# Designing a minibinder against a DUF86 protein

The target is a DUF86 domain-containing protein from Thermoproteaceae.

Target sequence: MVSKPYESLSKAEKYAIRYSLIIIAETVSALALHIARRALGAVPQTPTHALRLLRDSGFLSPRECDELERLVKLRNLLAHRYWAVDDRRVYESVKGDFESLLNFLQRLEMLYGI

Starting binder: QVPDFFIEFLDRVQRLIEIKLEEIEYDDDDDDEEKKKEKKEYKKLLKKIKKYTGNDSKLREALENGDPEIFEILLKVLKFLLKIFLKQ

Here is the predicted structure of the unmutated complex.
């Protein structure tokens, strides 16, 4: 695996980062939808609606909800071709959001015994 | 609809894990215990995912019943993705 700075990454490495971010956002979406349905008995229409229900139920803090919403919305932006030229900015802007994602993961593991 | 989203999502995850397994096997660092453990974990996860890809009715039933294996898969997929992303 490459350990060099972002600027020295190959075109293929930069696309792999972008693809991973898209799938991470989709996984968060899938979890939010599934939890809202199973734990809250709700049927949210969108991942952002599901995240807000998790916030309203106390499962997510308002900050965590905002950060995960940014990640989910990022997926739509990353599908656009022009956003690829700013992949460094995208990478740097989402690093702080991963703390909320790791906290979310940890709570799910504790709640569901996985 | 939610089931269609899951079908497309699991297909993409399966492909990504398969690519990563090929990369690990191509890399000739067989003495790395972390890579051996990583390879084993990815194969287990891939096997679980493959139970549902290409079998839409089984996936729909598992989602409808709240099968705990779906939660396990989603959490392990997220860990896999974060590991890949942070290694960059």
């Amino acid at each position: 695996m490459v350990s060099k700075p972002y600027e020295s990454l190959s075109k293929a490495e930069k696309y792999a980062i972008r693809y991973s971010l898209i799938i991470i956002a989709e996984t968060v979406s899938a979890l939010a939808l599934h939890i809202a349905r199973r734990a809250l008995g709700a049927v949210p229409q969108t991942p952002t609606h599901a995240l807000r229900l998790l916030r309203d139920s106390g499962f997510l803090s308002p900050r965590e909800c905002d950060e995960l919403e940014r990640l989910v919305k990022l997926r739509n932006l990353l599908a656009h071709r022009y956003w690829a030229v700013d992949d460094r900015r995208v990478y740097e802007s989402v690093k702080g959001d991963f703390e909320s994602l790791l906290n979310f993961l940890q709570r799910l593991e504790m709640l569901y015994g996985i | 609809q939610v089931p269609d989203f899951f079908i497309e999502f699991l297909d993409r995850v399966q492909r990504l894990i398969e690519i990563k397994l090929e990369e690990i096997e191509y890399d000739d660092d067989d003495d790395d215990e972390e890579k051996k453990k990583e390879k084993k974990e990815y194969k287990k996860l891939l096997k679980k995912i493959k139970k549902y890809t290409g079998n839409d009715s089984k996936l729909r039933e598992a989602l409808e019943n709240g099968d705990p294996e779906i939660f396990e898969i989603l959490l392990k997929v997220l860990k896999f993705l974060l590991k890949i992303f942070l290694k960059q």

All structures here are computer models, and every effect on binding is predicted from them, not measured.

## Helix 1 and the binder's C-terminal end

What does Phe5Leu/Leu82Pro do to the starting binder?

Prediction: Affinity falls sharply. Phe5 in helix 1 lay against the target's Glu26 and Ala30, and Leu82 in helix 4 against its Phe98 and Leu101, but the variant cannot be placed reliably. Proline disrupts helices and is the likelier culprit, though neither substitution is tested alone.

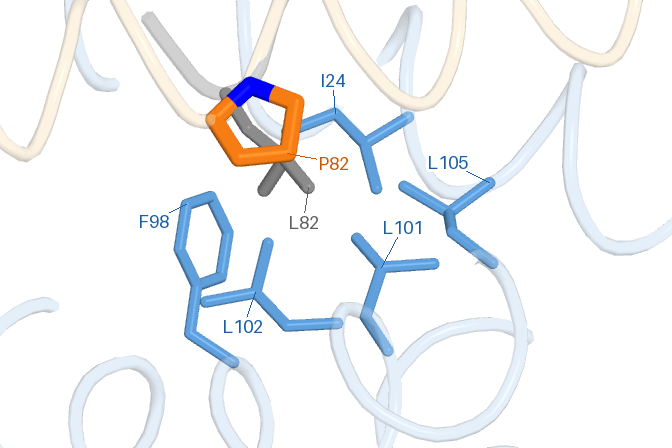
Leu82Pro near target Phe98 and Leu101, with the old side chain gray, the new one orange and target residues blue. Only one of the repeated predictions is pictured each time, with dashes for its possible hydrogen bonds; only those that persist from model to model count as bonds in the text.

How does Arg12Tyr/Gln88Phe compare?

Prediction: It scores level with the starting binder. In helix 1, position 12 trades a salt bridge to target Glu26 for packing against Tyr19 and Ile23, which may compensate. The terminal residue 88 leaves target Ile17 and only grazes Met1.

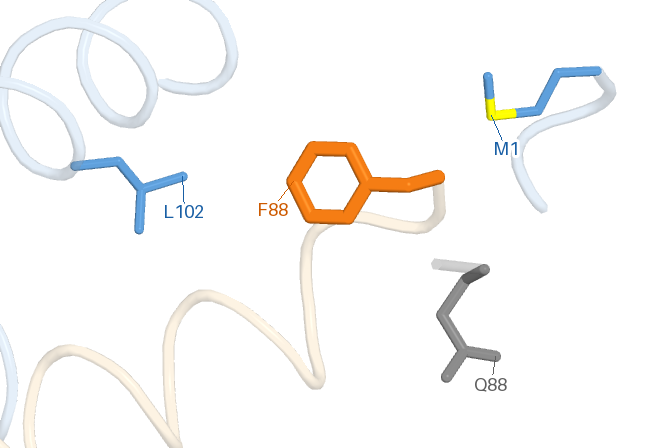
Gln88Phe with target Met1 and Leu102, the old binder overlaid on the new pose.

What happens with Phe9Tyr?

Prediction: Affinity increases, making this the best design so far. The helix 1 ring still rests on target Glu26 and Thr27, and now hydrogen-bonds to Thr27. The added hydroxyl probably helps by finding a polar partner without sacrificing packing. Binder Gln88 also gains contact with target Met1.

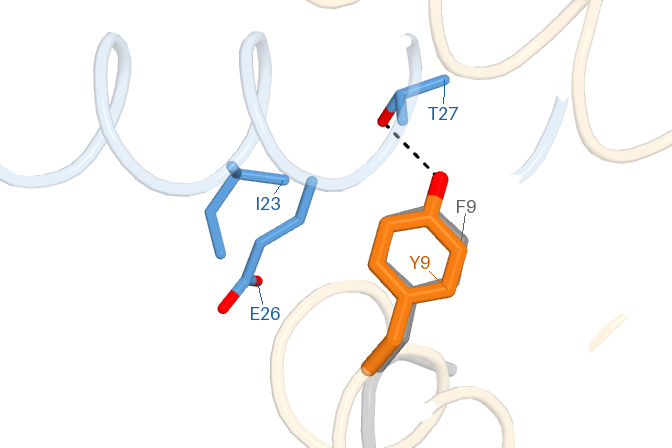
Phe9Tyr beside target Ile23, Glu26 and Thr27.

And the same exchange one turn earlier, Phe6Tyr?

Prediction: The substitution is neutral and is not kept. Either ring covers target Ala30, whose methyl side chain offers a hydroxyl no partner.

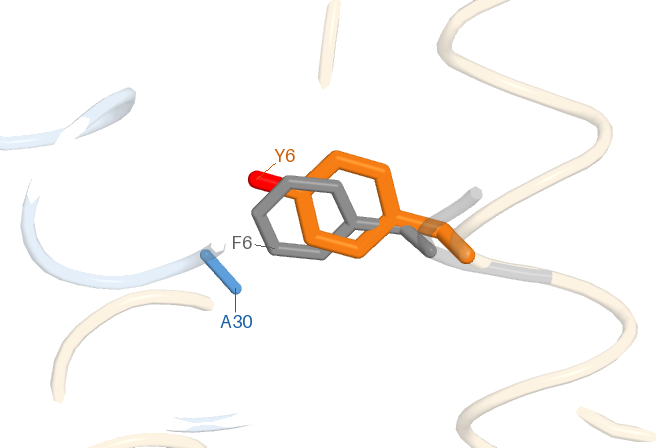
Phe6Tyr beside target Ala30.

What about Arg12Leu?

Prediction: It scores below the best design so far. Leucine touches target Tyr19 and escapes the like charge of Arg75, but forfeits the Glu26 salt bridge. Binder Phe5 and Phe6 also lose target Ala30. Tyrosine gave up the same bridge in a neutral pair, so perhaps the smaller leucine replaces it less well.

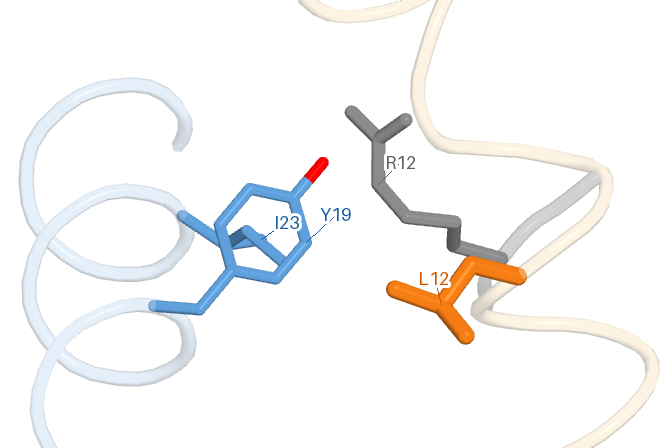
Arg12Leu with target Tyr19 and Ile23, the old binder overlaid on the new pose.

## Along helix 4

How does Lys76Phe/Ile84Leu fare?

Prediction: Affinity decreases. Lys76 only brushed target Ile114, and neither Phe76 nor either residue at 84 contacts the target consistently. The contacts do not explain the decline.

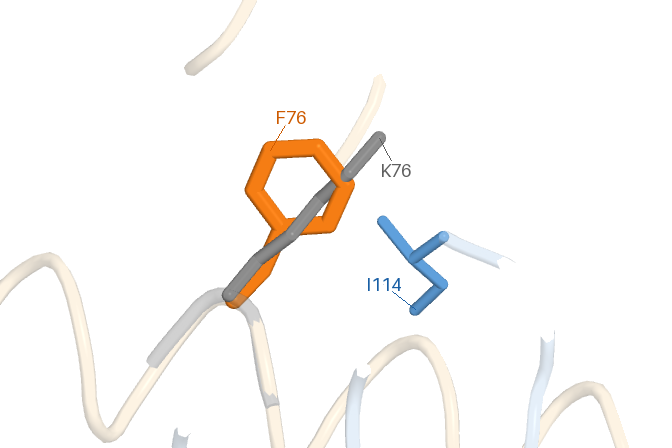
Lys76Phe near target Ile114.

What follows from Pro68Leu/Leu82Ile?

Prediction: Affinity rises, and both substitutions enter the best design so far. At the start of helix 4, Leu68 reaches target Arg38, where proline had no lasting contact. Ile82 keeps target Leu101 and adds Leu102, while binder Asp67 gains a backbone hydrogen bond to target His34. Broader packing is a plausible cause, but the credit cannot be divided.

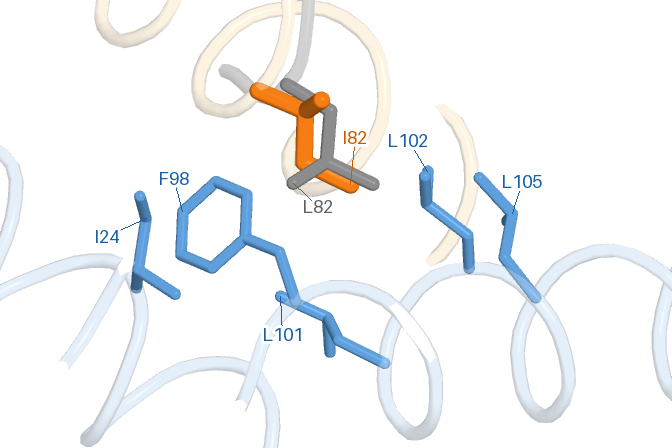
Leu82Ile among target Phe98, Leu101, Leu102 and Leu105.

What is the effect of Leu68Asp/Lys79Tyr?

Prediction: The pair is deleterious. Asp68 replaces packing on target Arg38 with a salt bridge. Tyr79 stays against target Leu105 and Glu109, but a hydrogen bond replaces lysine's salt bridge to Glu109. Either trade could be responsible, and a new charge pair evidently guarantees no gain.

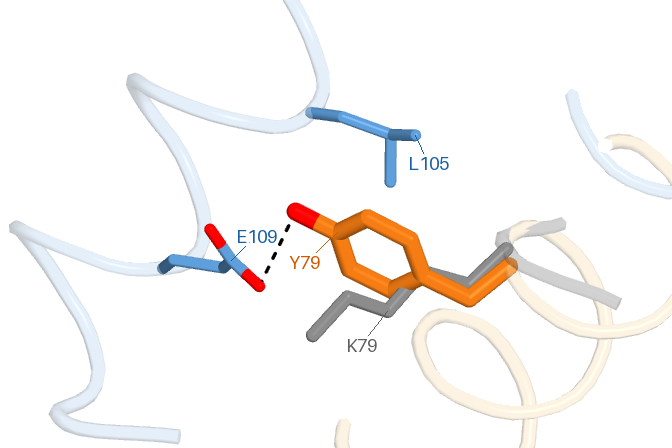
Lys79Tyr beside target Leu105 and Glu109.

Where does Ile70Val land?

Prediction: It scores below the best design so far. Ile70 leaned on target His34, while valine, one carbon smaller, has no steady partner. That lost reach probably matters, though contacts shift elsewhere too.

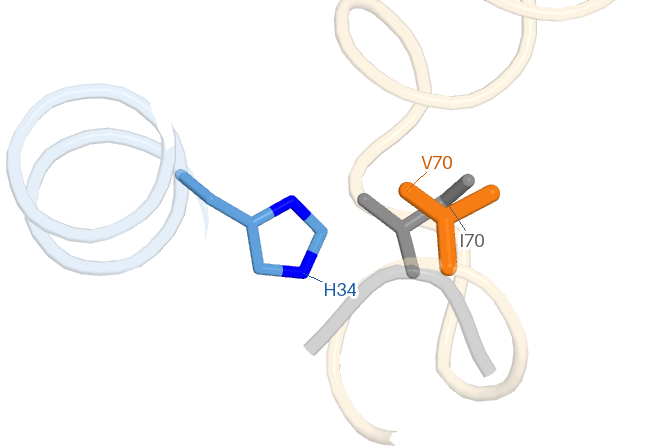
Ile70Val near target His34.

## The aromatic positions and their neighbours

What does Leu16Phe/Phe71Leu change?

Prediction: Affinity increases, and this becomes the best design so far. In helix 1, Phe16 sets a larger surface against the same target residues, Tyr19 and Ile23. In helix 4, Leu71 retains target Ile35 and Tyr112 but gives up Leu31, Leu108 and Ile114. The ring at 16 may fit better, or the smaller residue at 71 may ease crowding; the pair leaves this open.

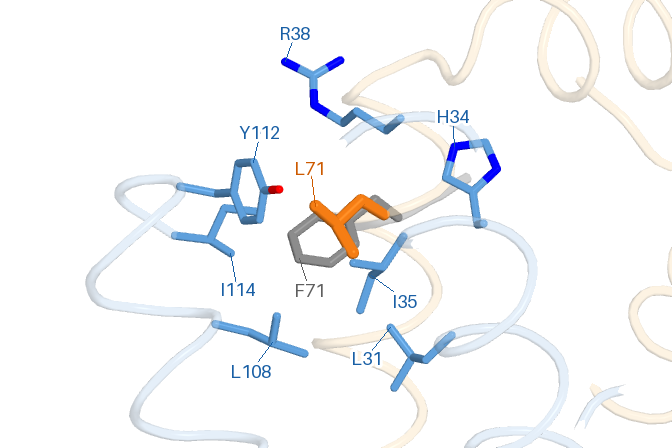
Phe71Leu amid target Leu31, Ile35, Leu108, Tyr112 and Ile114.

How about Ile70Gln/Phe85His?

Prediction: This design scores far below the best so far. Gln70 still touches target His34. Near the end of helix 4, His85 hydrogen-bonds to target Ser20 and keeps Leu21, Ile24 and Phe98, but loses Val2, Ile17 and Val94. Both substitutions put polar groups where nonpolar ones packed, and either or both could be costly.

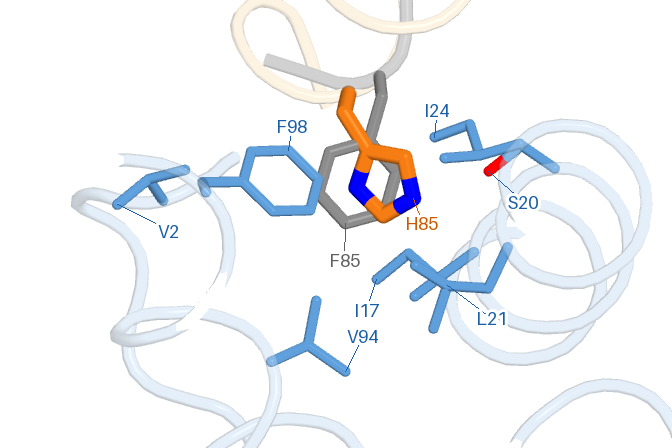
Phe85His among target Ile17, Ser20, Leu21, Ile24 and Phe98.

What comes of Phe6Val/Glu64Ile?

Prediction: Affinity is essentially unchanged, so neither is kept. Val6 hardly reaches target Ala30 and loses Leu33, suggesting the ring is dispensable in this pairing. Position 64, in helix 3, still hydrogen-bonds to target Arg37 through the backbone, which needs no particular side chain.

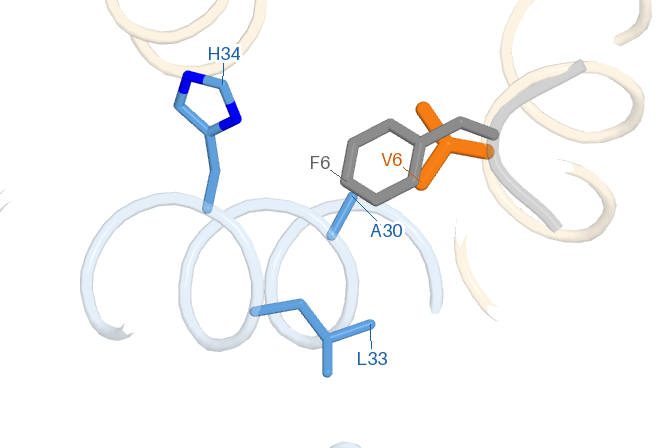
Phe6Val near target Ala30, Leu33 and His34.

What does Phe85Tyr/Gln88Asn do?

Prediction: The pair is neutral. Tyr85 covers the same hydrophobic target patch as phenylalanine. The shorter Asn88 loses a hydrogen bond to target Ser20 but preserves backbone bonds with Met1 and Val2.

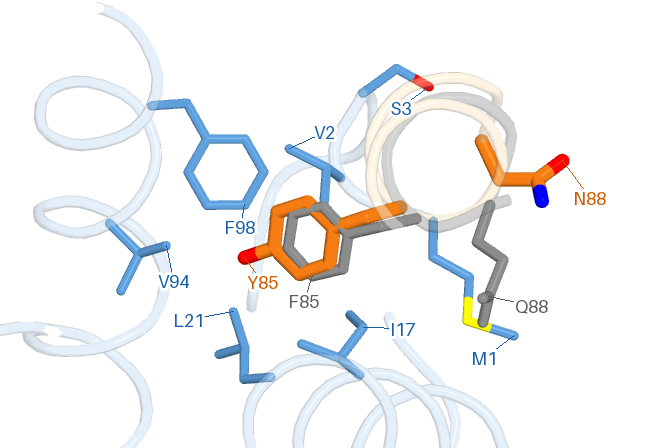
Phe85Tyr/Gln88Asn with target Met1, Val2, Ile17, Leu21 and Phe98.

## The Phe98 patch and the approach to helix 4

How does Glu64Tyr/Ile82Val perform?

Prediction: It scores about level with the best design so far. Tyr64 maintains the backbone bond to target Arg37. Val82 keeps target Phe98 but loses Leu101 and Leu102, so those contacts appear nonessential here.

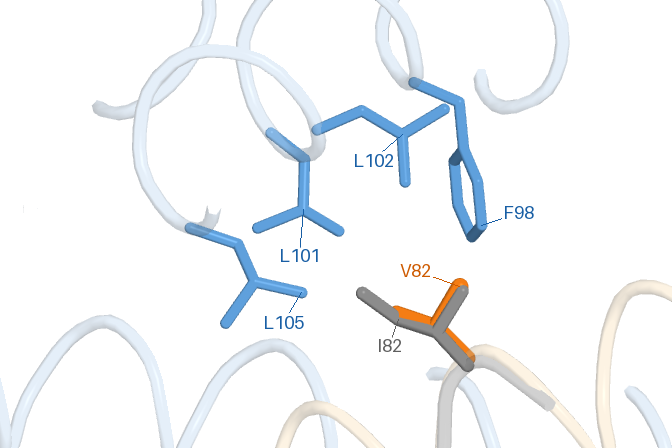
Ile82Val near target Phe98, Leu101 and Leu102.

And Asp67Ser/Phe85Tyr?

Prediction: Affinity holds steady. In the loop before helix 4, Ser67 preserves the backbone hydrogen bond to target His34. Tyr85 loses only Val94 from its target partners.

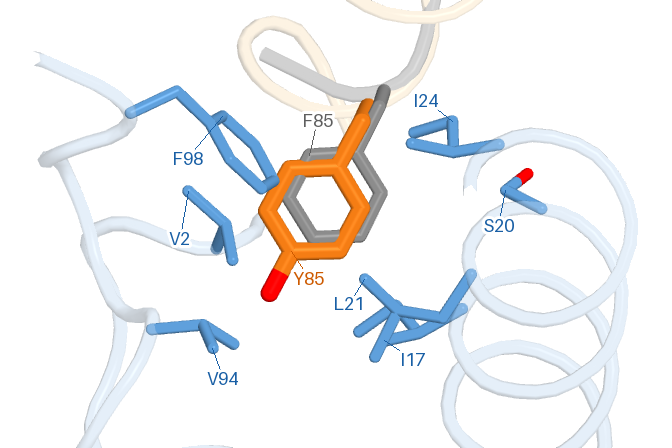
Phe85Tyr among target Ile17, Leu21, Ile24, Val94 and Phe98.

What happens with Phe85Asp?

Prediction: The substitution is neutral. Of the ring's hydrophobic packing, only target Phe98 remains, but Asp85 hydrogen-bonds to Ser20 and, backbone to backbone, to Met1 and Val2. These bonds may compensate. Polarity at 85 is therefore not enough to explain the earlier Ile70Gln/Phe85His result.

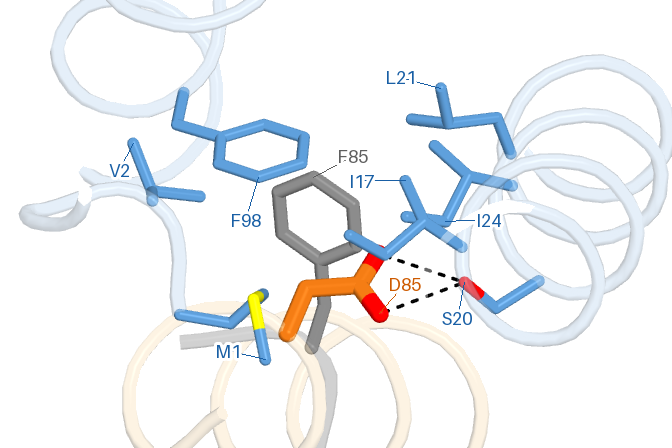
Phe85Asp with target Met1, Val2, Ser20 and Phe98.

What about Leu63Val/Phe85Tyr?

Prediction: Affinity neither rises nor falls appreciably. Position 63 in helix 3 only skims target His34 and Arg37 with either side chain. Tyr85 loses target Val2 and Val94 but holds Ile17, Leu21, Ile24 and Phe98.

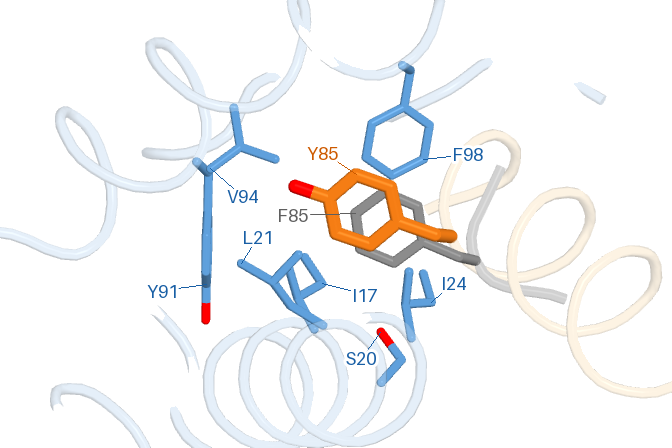
Phe85Tyr beside target Ile17, Leu21, Ile24 and Phe98.

How does Phe6Leu/Gly66Asp compare?

Prediction: Affinity falls. Leu6 loses target Leu33 and scarcely meets Ala30, much as valine did without penalty. That casts suspicion on Asp66, since glycine allows loop shapes that other residues resist. Backbone hydrogen bonds from binder positions 64, 66 and 67 to target Arg37, Arg38 and His34 all disappear, and new Asp67 contacts, including a salt bridge to Arg38, apparently fail to compensate.

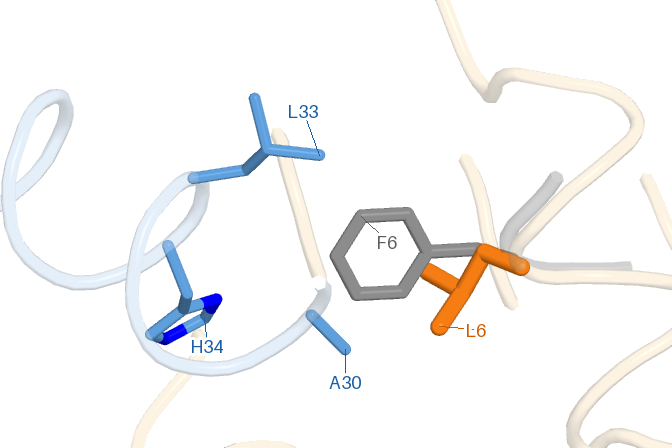
Phe6Leu near target Ala30, Leu33 and His34.

## What this target wants

The best design overall carries Phe9Tyr/Leu16Phe/Pro68Leu/Phe71Leu/Leu82Ile. It scores far above the start, with a confidently modelled interface.

Final binder: QVPDFFIEYLDRVQRFIEIKLEEIEYDDDDDDEEKKKEKKEYKKLLKKIKKYTGNDSKLREALENGDLEILEILLKVLKFLIKIFLKQ

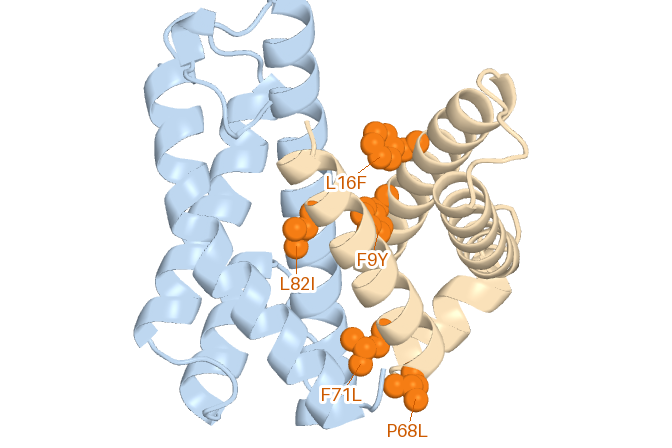
The final complex, with the target pale blue, the binder pale orange and side chains that differ from the start as orange spheres.

The predictions favor a nonpolar face on helix 4. Binder Leu68 and Ile70 meet target Arg38 and His34, while Leu71, Leu74, Leu75, Leu78, Leu81 and Ile82 cover a hydrophobic surface including the target's Ile24, Leu31, Ile35, Leu101 and Leu105. The last four leucines, at 74, 75, 78 and 81, were never varied, so only their contacts support them. Binder Phe85 sits on the target's Phe98 patch, though tyrosine and even aspartate are tolerated.

On helix 1, the models favor tyrosine at 9 to hydrogen-bond with target Thr27. Phenylalanine at 16, against target Tyr19 and Ile23, is favored together with Leu71. Binder Arg12 and Lys79 supply positive charges for target Glu26 and Glu109, and the loop around Gly66 contributes backbone hydrogen bonds. Positions 6, 63, 64, 67 and 88 look more permissive.

The predictions argue against leucine at 12 and valine at 70. With less certainty, because these came in pairs, they also discourage proline at 82, aspartate at 66, and the combinations Lys76Phe/Ile84Leu, Leu68Asp/Lys79Tyr and especially Ile70Gln/Phe85His.